# Designing a minibinder for chicken transthyretin

Let's begin with a lysine. It stands on a strand of our target, chicken transthyretin, offering both a positive charge and a long hydrocarbon stem. Beside it lie a patch of nonpolar side chains and a loop with accessible backbone.

Here is the target: APLVSHGSVDSKCPLMVKVLDAVRGSPAANVAVKVFKKAADGTWQDFATGKTTEFGEIHELTTEEQFVEGVYRVEFDTSSYWKGLGLSPFHEYADVVFTANDSGHRHYTIAALLSPFSYSTTAVVSDPQE

And here is our starting binder, a helical protein of 75 residues: SHLSEEERRERIRRIAREYLEELERAKDRDPAARRDYEILKRAVKNMSAEDLMIVLIILMTQYYGPDYVRRLLRN

In silico complex, binder last:
């Protein structure tokens, strides 16, 4: 995977995830993430997978070419995360379902802020050409 | 743009501290404010400005709405 530096814009990162731990006030590292894309028959098809870094990020889930219009589901394995820290989570997982690129190609960060009994999510959406 | 990267990070931290003070004033009479106060206090102490901005978006939107928060944190 290419090294991303502060001086380099992530022009090849159309879908990024960011996971934060509300208990420790830190990035949430080693969170497994699966991404699915909705197929024409309405089923979820495997699209991408990864694990968050020490910065709570995954930068290379997909490419500009692969990330076409569609409905996507991003699934975070939050229960394994909390169990690994010795805490008892309420949710088995967290997910975010959204339509991408239906008003032109955009870059998405899907962010999750995790607590053992609650999670919050937001999208940060940008136009790479502006 | 108009602000350097350092200036933008400082602005985010200033907004976070101001909101933390607001939550601190409410925390003893509002359990939701107490929860948000504890989250934001840890985030201000430990997180980068970029991560802190995400926390601010999440916490503030429920009170101020997305339009206000987007404008406040833009720049």
């Amino acid at each position: 995977a290419p090294l991303v530096s502060h001086g380099s814009v992530d022009s090849k990162c159309p879908l990024m995830v960011k996971v934060l731990d509300a208990v420790r006030g830190s990035p949430a590292a080693n969170v497994a993430v699966k991404v699915f894309k909705k197929a024409a028959d309405g089923t979820w098809q495997d699209f991408a997978t990864g694990k968050t870094t020490e910065f709570g990020e995954i930068h290379e889930l997909t490419t500009e070419e692969q990330f076409v219009e569609g409905v996507y589901r991003v699934e975070f394995d939050t229960s394994s995360y909390w169990k690994g820290l010795g805490l008892s989570p309420f949710h088995e997982y967290a997910d975010v379902v959204f339509t991408a690129n239906d008003s032109g190609h955009r870059h998405y960060t899907i962010a999750a802020l995790l607590s053992p009994f609650s999670y919050s999510t937001t999208a940060v959406v940008s136009d790479p050409q502006e | 743009s108009h602000l350097s990267e350092e200036e933008r990070r400082e602005r985010i931290r200033r907004i976070a501290r101001e909101y933390l003070e607001e939550l601190e004033r409410a925390k003893d009479r509002d359990p939701a404010a107490r929860r948000d106060y504890e989250i934001l206090k840890r985030a201000v102490k430990n997180m980068s400005a970029e991560d802190l901005m995400i926390v601010l978006i999440i916490l503030m939107t429920q009170y101020y709405g997305p339009d206000y928060v987007r404008r406040l944190l833009r720049n």

Every structure and outcome we discuss comes from computational prediction, and none has been confirmed by experiment.

That lysine is target K18. From helix 3, binder D51 forms a salt bridge with it, while I54, I57 and I58 between them cover target K18, L20, L113 and T122. From helix 2, binder I39 touches target A22, and R42 and N46 hydrogen-bond to the backbone of the target's A22–R24 loop. Between the helices, binder M47 rests on target L20, G25 and S26.

Each variant mutates the incumbent, our best binder so far, and is compared with it. Its mutations carry forward only if it takes over.

## The faces of helices 2 and 3

We start with R42S/M47T/D51Y/I54Y, which comes out behind in the prediction. The short serine loses the arginine's bonds to the target loop, and threonine reaches only target G25. Binder Y51 finds new contacts but gives up the salt bridge. The whole binder shifts, so we cannot blame any single mutation.

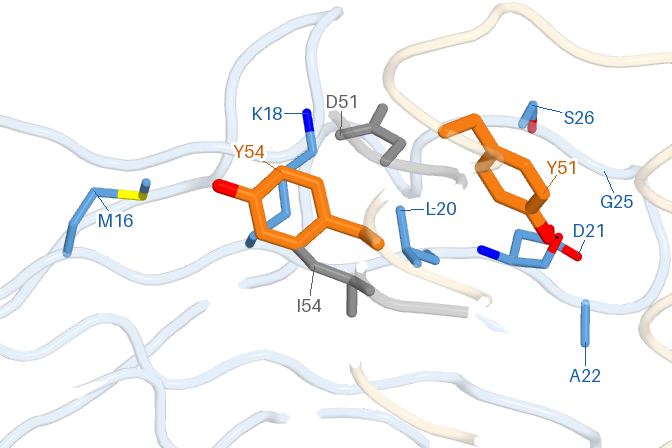
D51Y/I54Y near target K18, L20, D21 and G25, with old side chains gray, new ones orange and target residues blue. Dashes in these pictures mark polar contacts in a single prediction; a bond that most other predictions lack is treated as absent in the text.

M47Y/V55I/I58W falls far behind. The model cannot place this binder reliably, so we have only the old contacts to read. Binder M47 and I58 already lie against the target, and larger aromatic rings may not fit there.

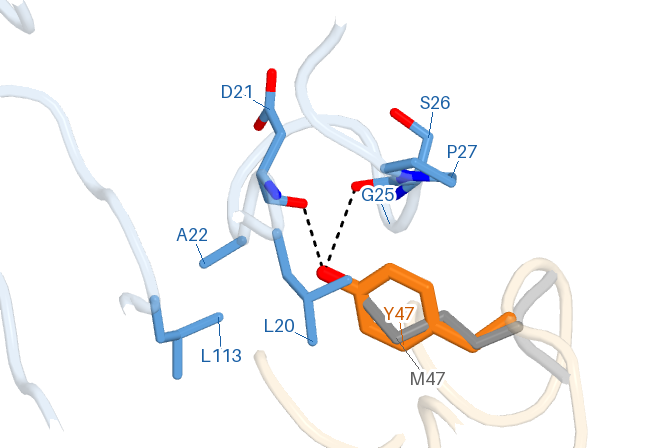
M47Y beside target L20, G25, S26 and P27.

What about R42Q/N46W/V55W/I58W? The prediction puts it far behind, again without a dependable arrangement. It replaces both side chains that bond to the target loop, and the tryptophans on helix 3 could crowd target L113.

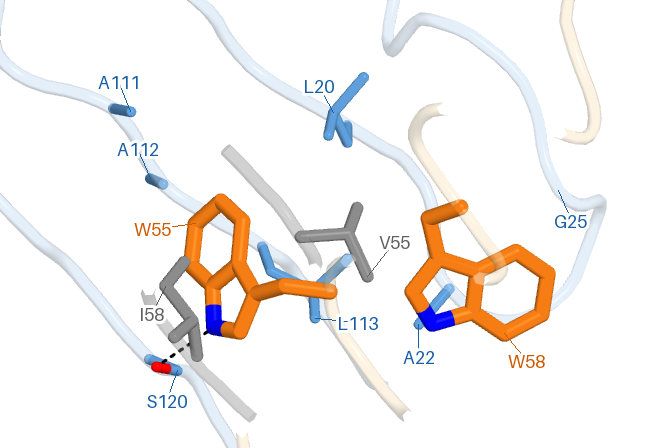
V55W/I58W with target L20, A111, L113 and S120.

I39Y/R42Y/A43T/I54W comes out about level, so the incumbent stays. Binder Y39 hydrogen-bonds to target S115, and W54 spreads over target K18, T109, A111 and V124. However, the loop bonds from binder positions 42 and 46 disappear. Gains and losses may cancel.

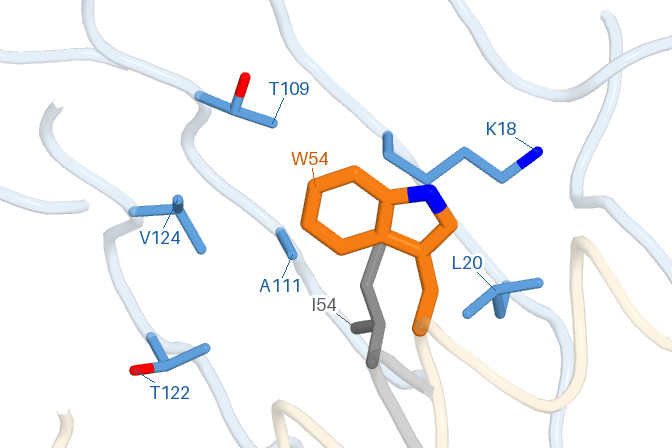
I54W among target K18, T109, A111 and V124.

A32G/R35E comes out ahead in the prediction and becomes the incumbent. Neither helix 2 position holds a lasting target contact, before or after. Altered charge or backbone flexibility might matter, but the contacts don't explain the gain.

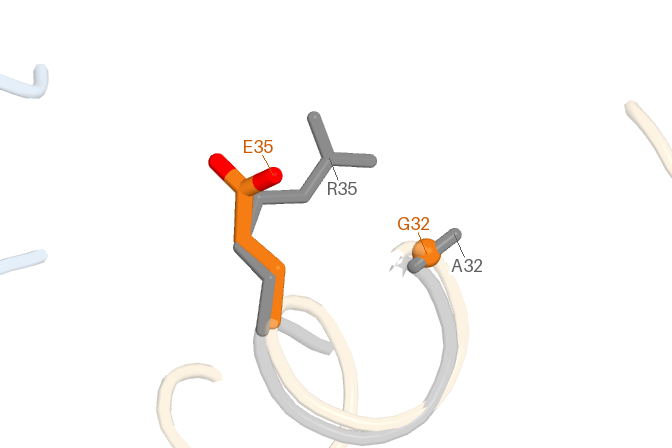
A32G/R35E, with no target residue close enough to draw.

## Helix 3 and the target strands

With D51L/V55W, we land far behind, and the binder's placement becomes uncertain. Leucine removes a negative charge near target E57, but it also forfeits the salt bridge to target K18. Meanwhile, binder V55 only grazes target L20 and L113, and the gap may be too small for tryptophan.

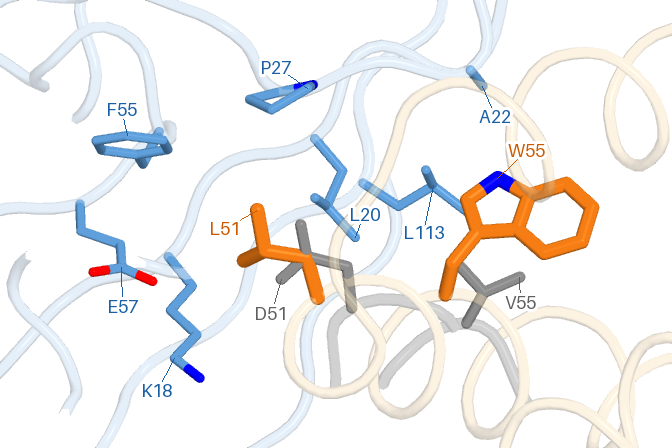
D51L/V55W near target K18, L20, E57 and L113.

Next is R8L/G32A/I57A/Y63F, which finishes far behind in the prediction. Of these residues, only I57 has a steady partner, target T122, and alanine no longer reaches it. Binder I54 also leaves target K18. Lost packing is a plausible cause, although the variant also undoes our recently acquired glycine.

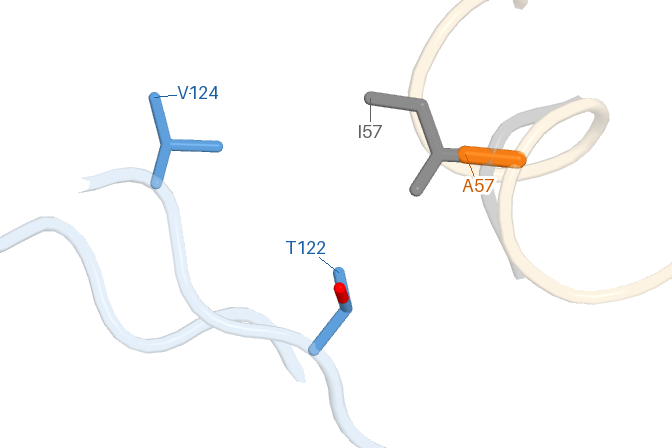
I57A beside target T122 and V124.

R42L/N46Y/D51Y/I58L comes out far behind, with no trustworthy complex to inspect. It replaces the loop-bonding pair and the salt-bridging aspartate together, while reshaping the side chain over target L113, S120 and T122. Any of these could contribute.

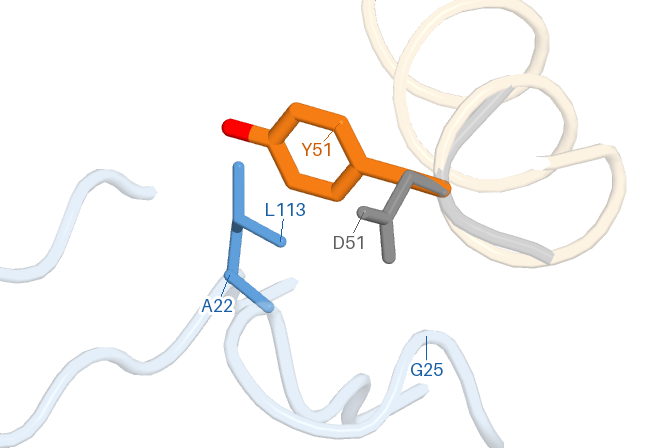
D51Y, with the old binder laid onto the new pose, near target A22, G25 and L113.

## Around the rim

Q62P/R70Q trails the incumbent in the prediction. Neither residue steadily touches the target, yet binder M47, I54 and I57 lose their respective contacts with target L20, K18 and T122. Proline lacks the backbone hydrogen that a helix uses for bonding, so it may distort helix 3.

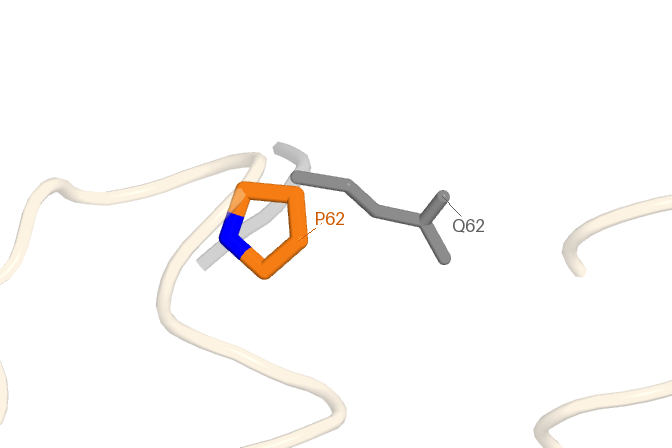
Q62P, with no target residue near enough to show.

Now take E5P/Y19F/D67E/R74Q. It comes out ahead, and we carry all four mutations forward. They sit on helices 1 and 4, and their only contact is a faint one between the new Q74 and target V124. That is too little to explain the result.

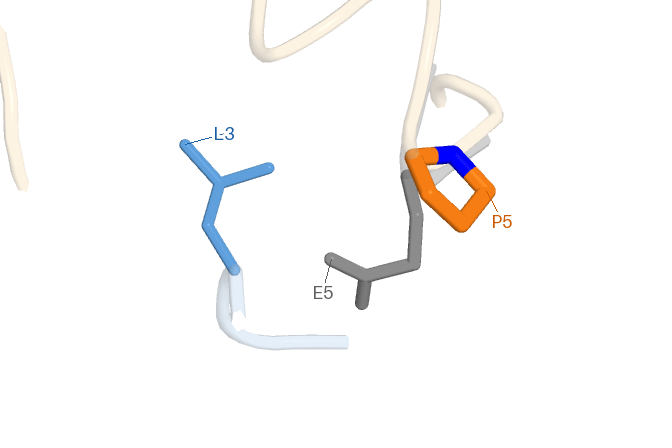
E5P near target L3.

## The target loop and the binder's connecting loop

The prediction places V44L/M47L/R70Q far behind and offers no reliable geometry. Of the original residues, only M47 consistently meets the target, at L20, G25 and S26. But enlarging V44 could disturb the binder's own packing, and we cannot separate the three effects.

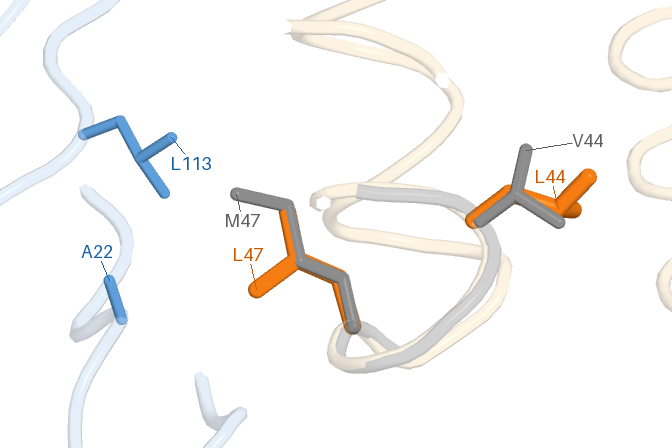
V44L/M47L, with the old binder laid onto the new pose, near target A22 and L113.

R9S/N46Q/S48Y/E50L ends up far behind, its position on the target unresolved. Binder N46 bonds to the backbone of target R24, and glutamine's extra carbon may spoil that geometry. The other mutations replace residues without stable target contacts, though they could affect the fold.

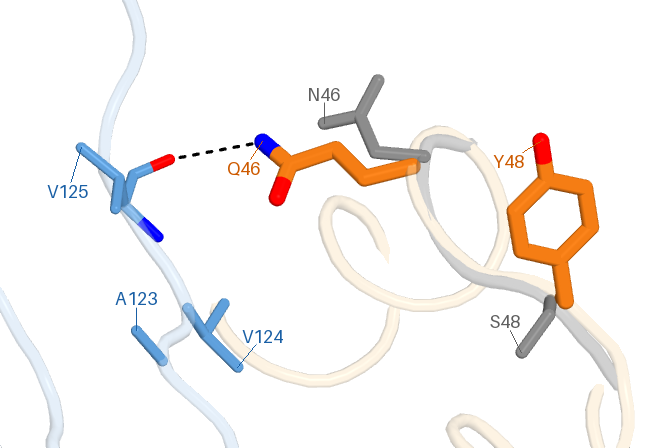
N46Q/S48Y, with the old binder laid onto the new pose, near target A123, V124 and V125.

I39L/R42L comes out behind in the prediction. Binder L39 still rests on target A22, but L42 merely brushes the loop, and its side chain cannot hydrogen-bond. Binder N46 loses its bond too. The missing polar contacts are the likeliest explanation.

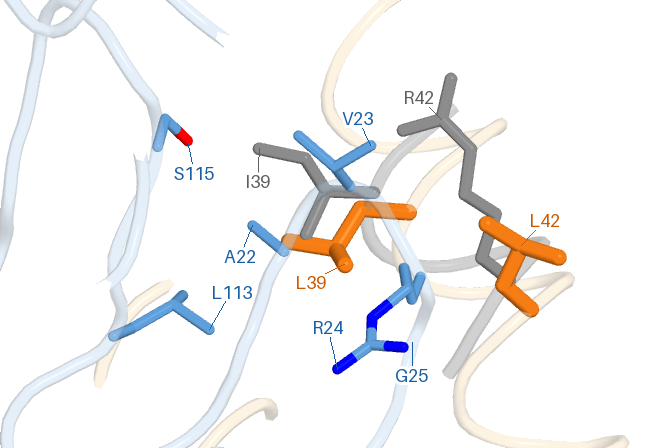
I39L/R42L along target A22, V23, R24 and G25.

And I39M/M47Q? It falls far behind. Binder M39 adds contact with target L113, while Q47 bonds to the backbone of target S26 but leaves target L20. The bond from binder N46 disappears again. A polar amide may be a poor substitute for nonpolar packing at position 47.

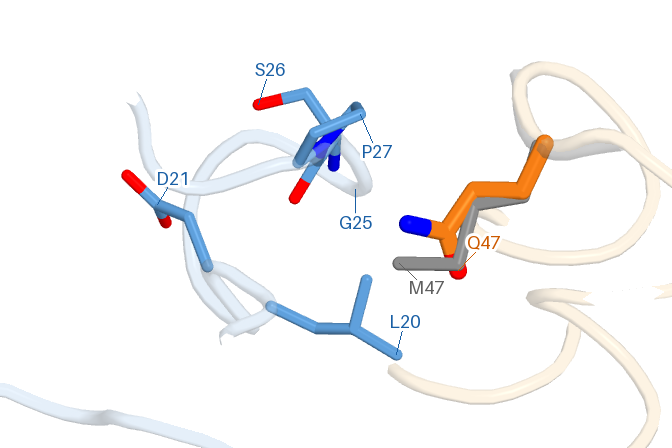
M47Q beside target L20, G25 and S26.

I39T/M47L/P66G edges slightly ahead in the prediction and takes over. Threonine keeps the contact with target A22 and adds a hydrogen bond to its backbone. Binder L47 trades target L20 for P27, while G66 has no regular partner. So leucine is tolerated at 47 here, which suggests that the earlier M47L variant suffered from its accompanying mutations or from the combination.

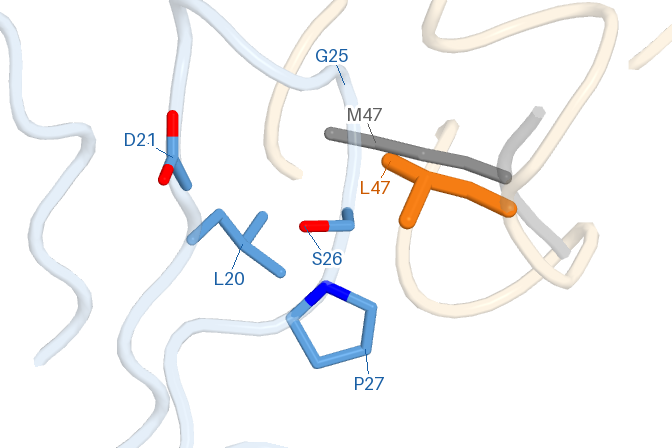
M47L with target L20, G25, S26 and P27.

## The whole interface

This incumbent is our best design overall, far ahead of the start in the prediction. It carries E5P/Y19F/A32G/R35E/I39T/M47L/P66G/D67E/R74Q.

Its sequence is: SHLSPEERRERIRRIAREFLEELERAKDRDPGAREDYETLKRAVKNLSAEDLMIVLIILMTQYYGGEYVRRLLQN

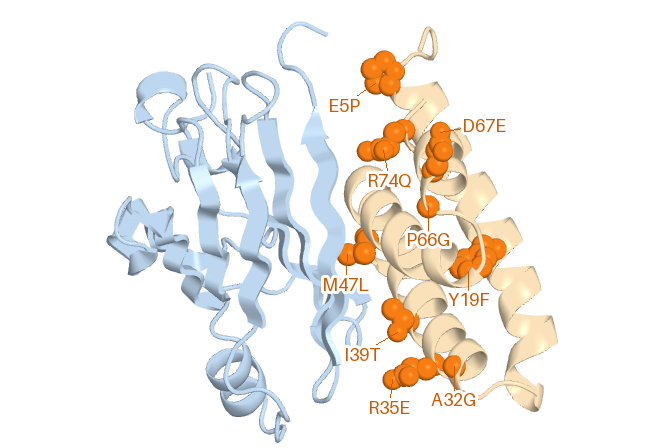
The final complex, with the target pale blue, the binder pale orange and side chains that differ from the start as orange spheres.

So what does this target want? Along its A22–R24 loop, the predictions favor side chains that hydrogen-bond to backbone: binder T39, R42 and N46. Beside target G25 and S26, they favor nonpolar methionine or leucine at binder position 47.

Over the strands, they favor an acidic D51 facing target K18, and isoleucines at binder positions 54, 57 and 58 covering target L20, A111, L113 and T122. In the final model, binder R70 also hydrogen-bonds to target T122 and the backbone of A123.

Because the mutations come in groups, our cautions remain inferences. The predictions lean against tryptophan at binder positions 55 and 58, proline at 62, shortening I57, and surrendering the salt bridge or loop bonds for extra bulk. They favor moderately sized nonpolar side chains over the strands, bordered by well-placed polar ones.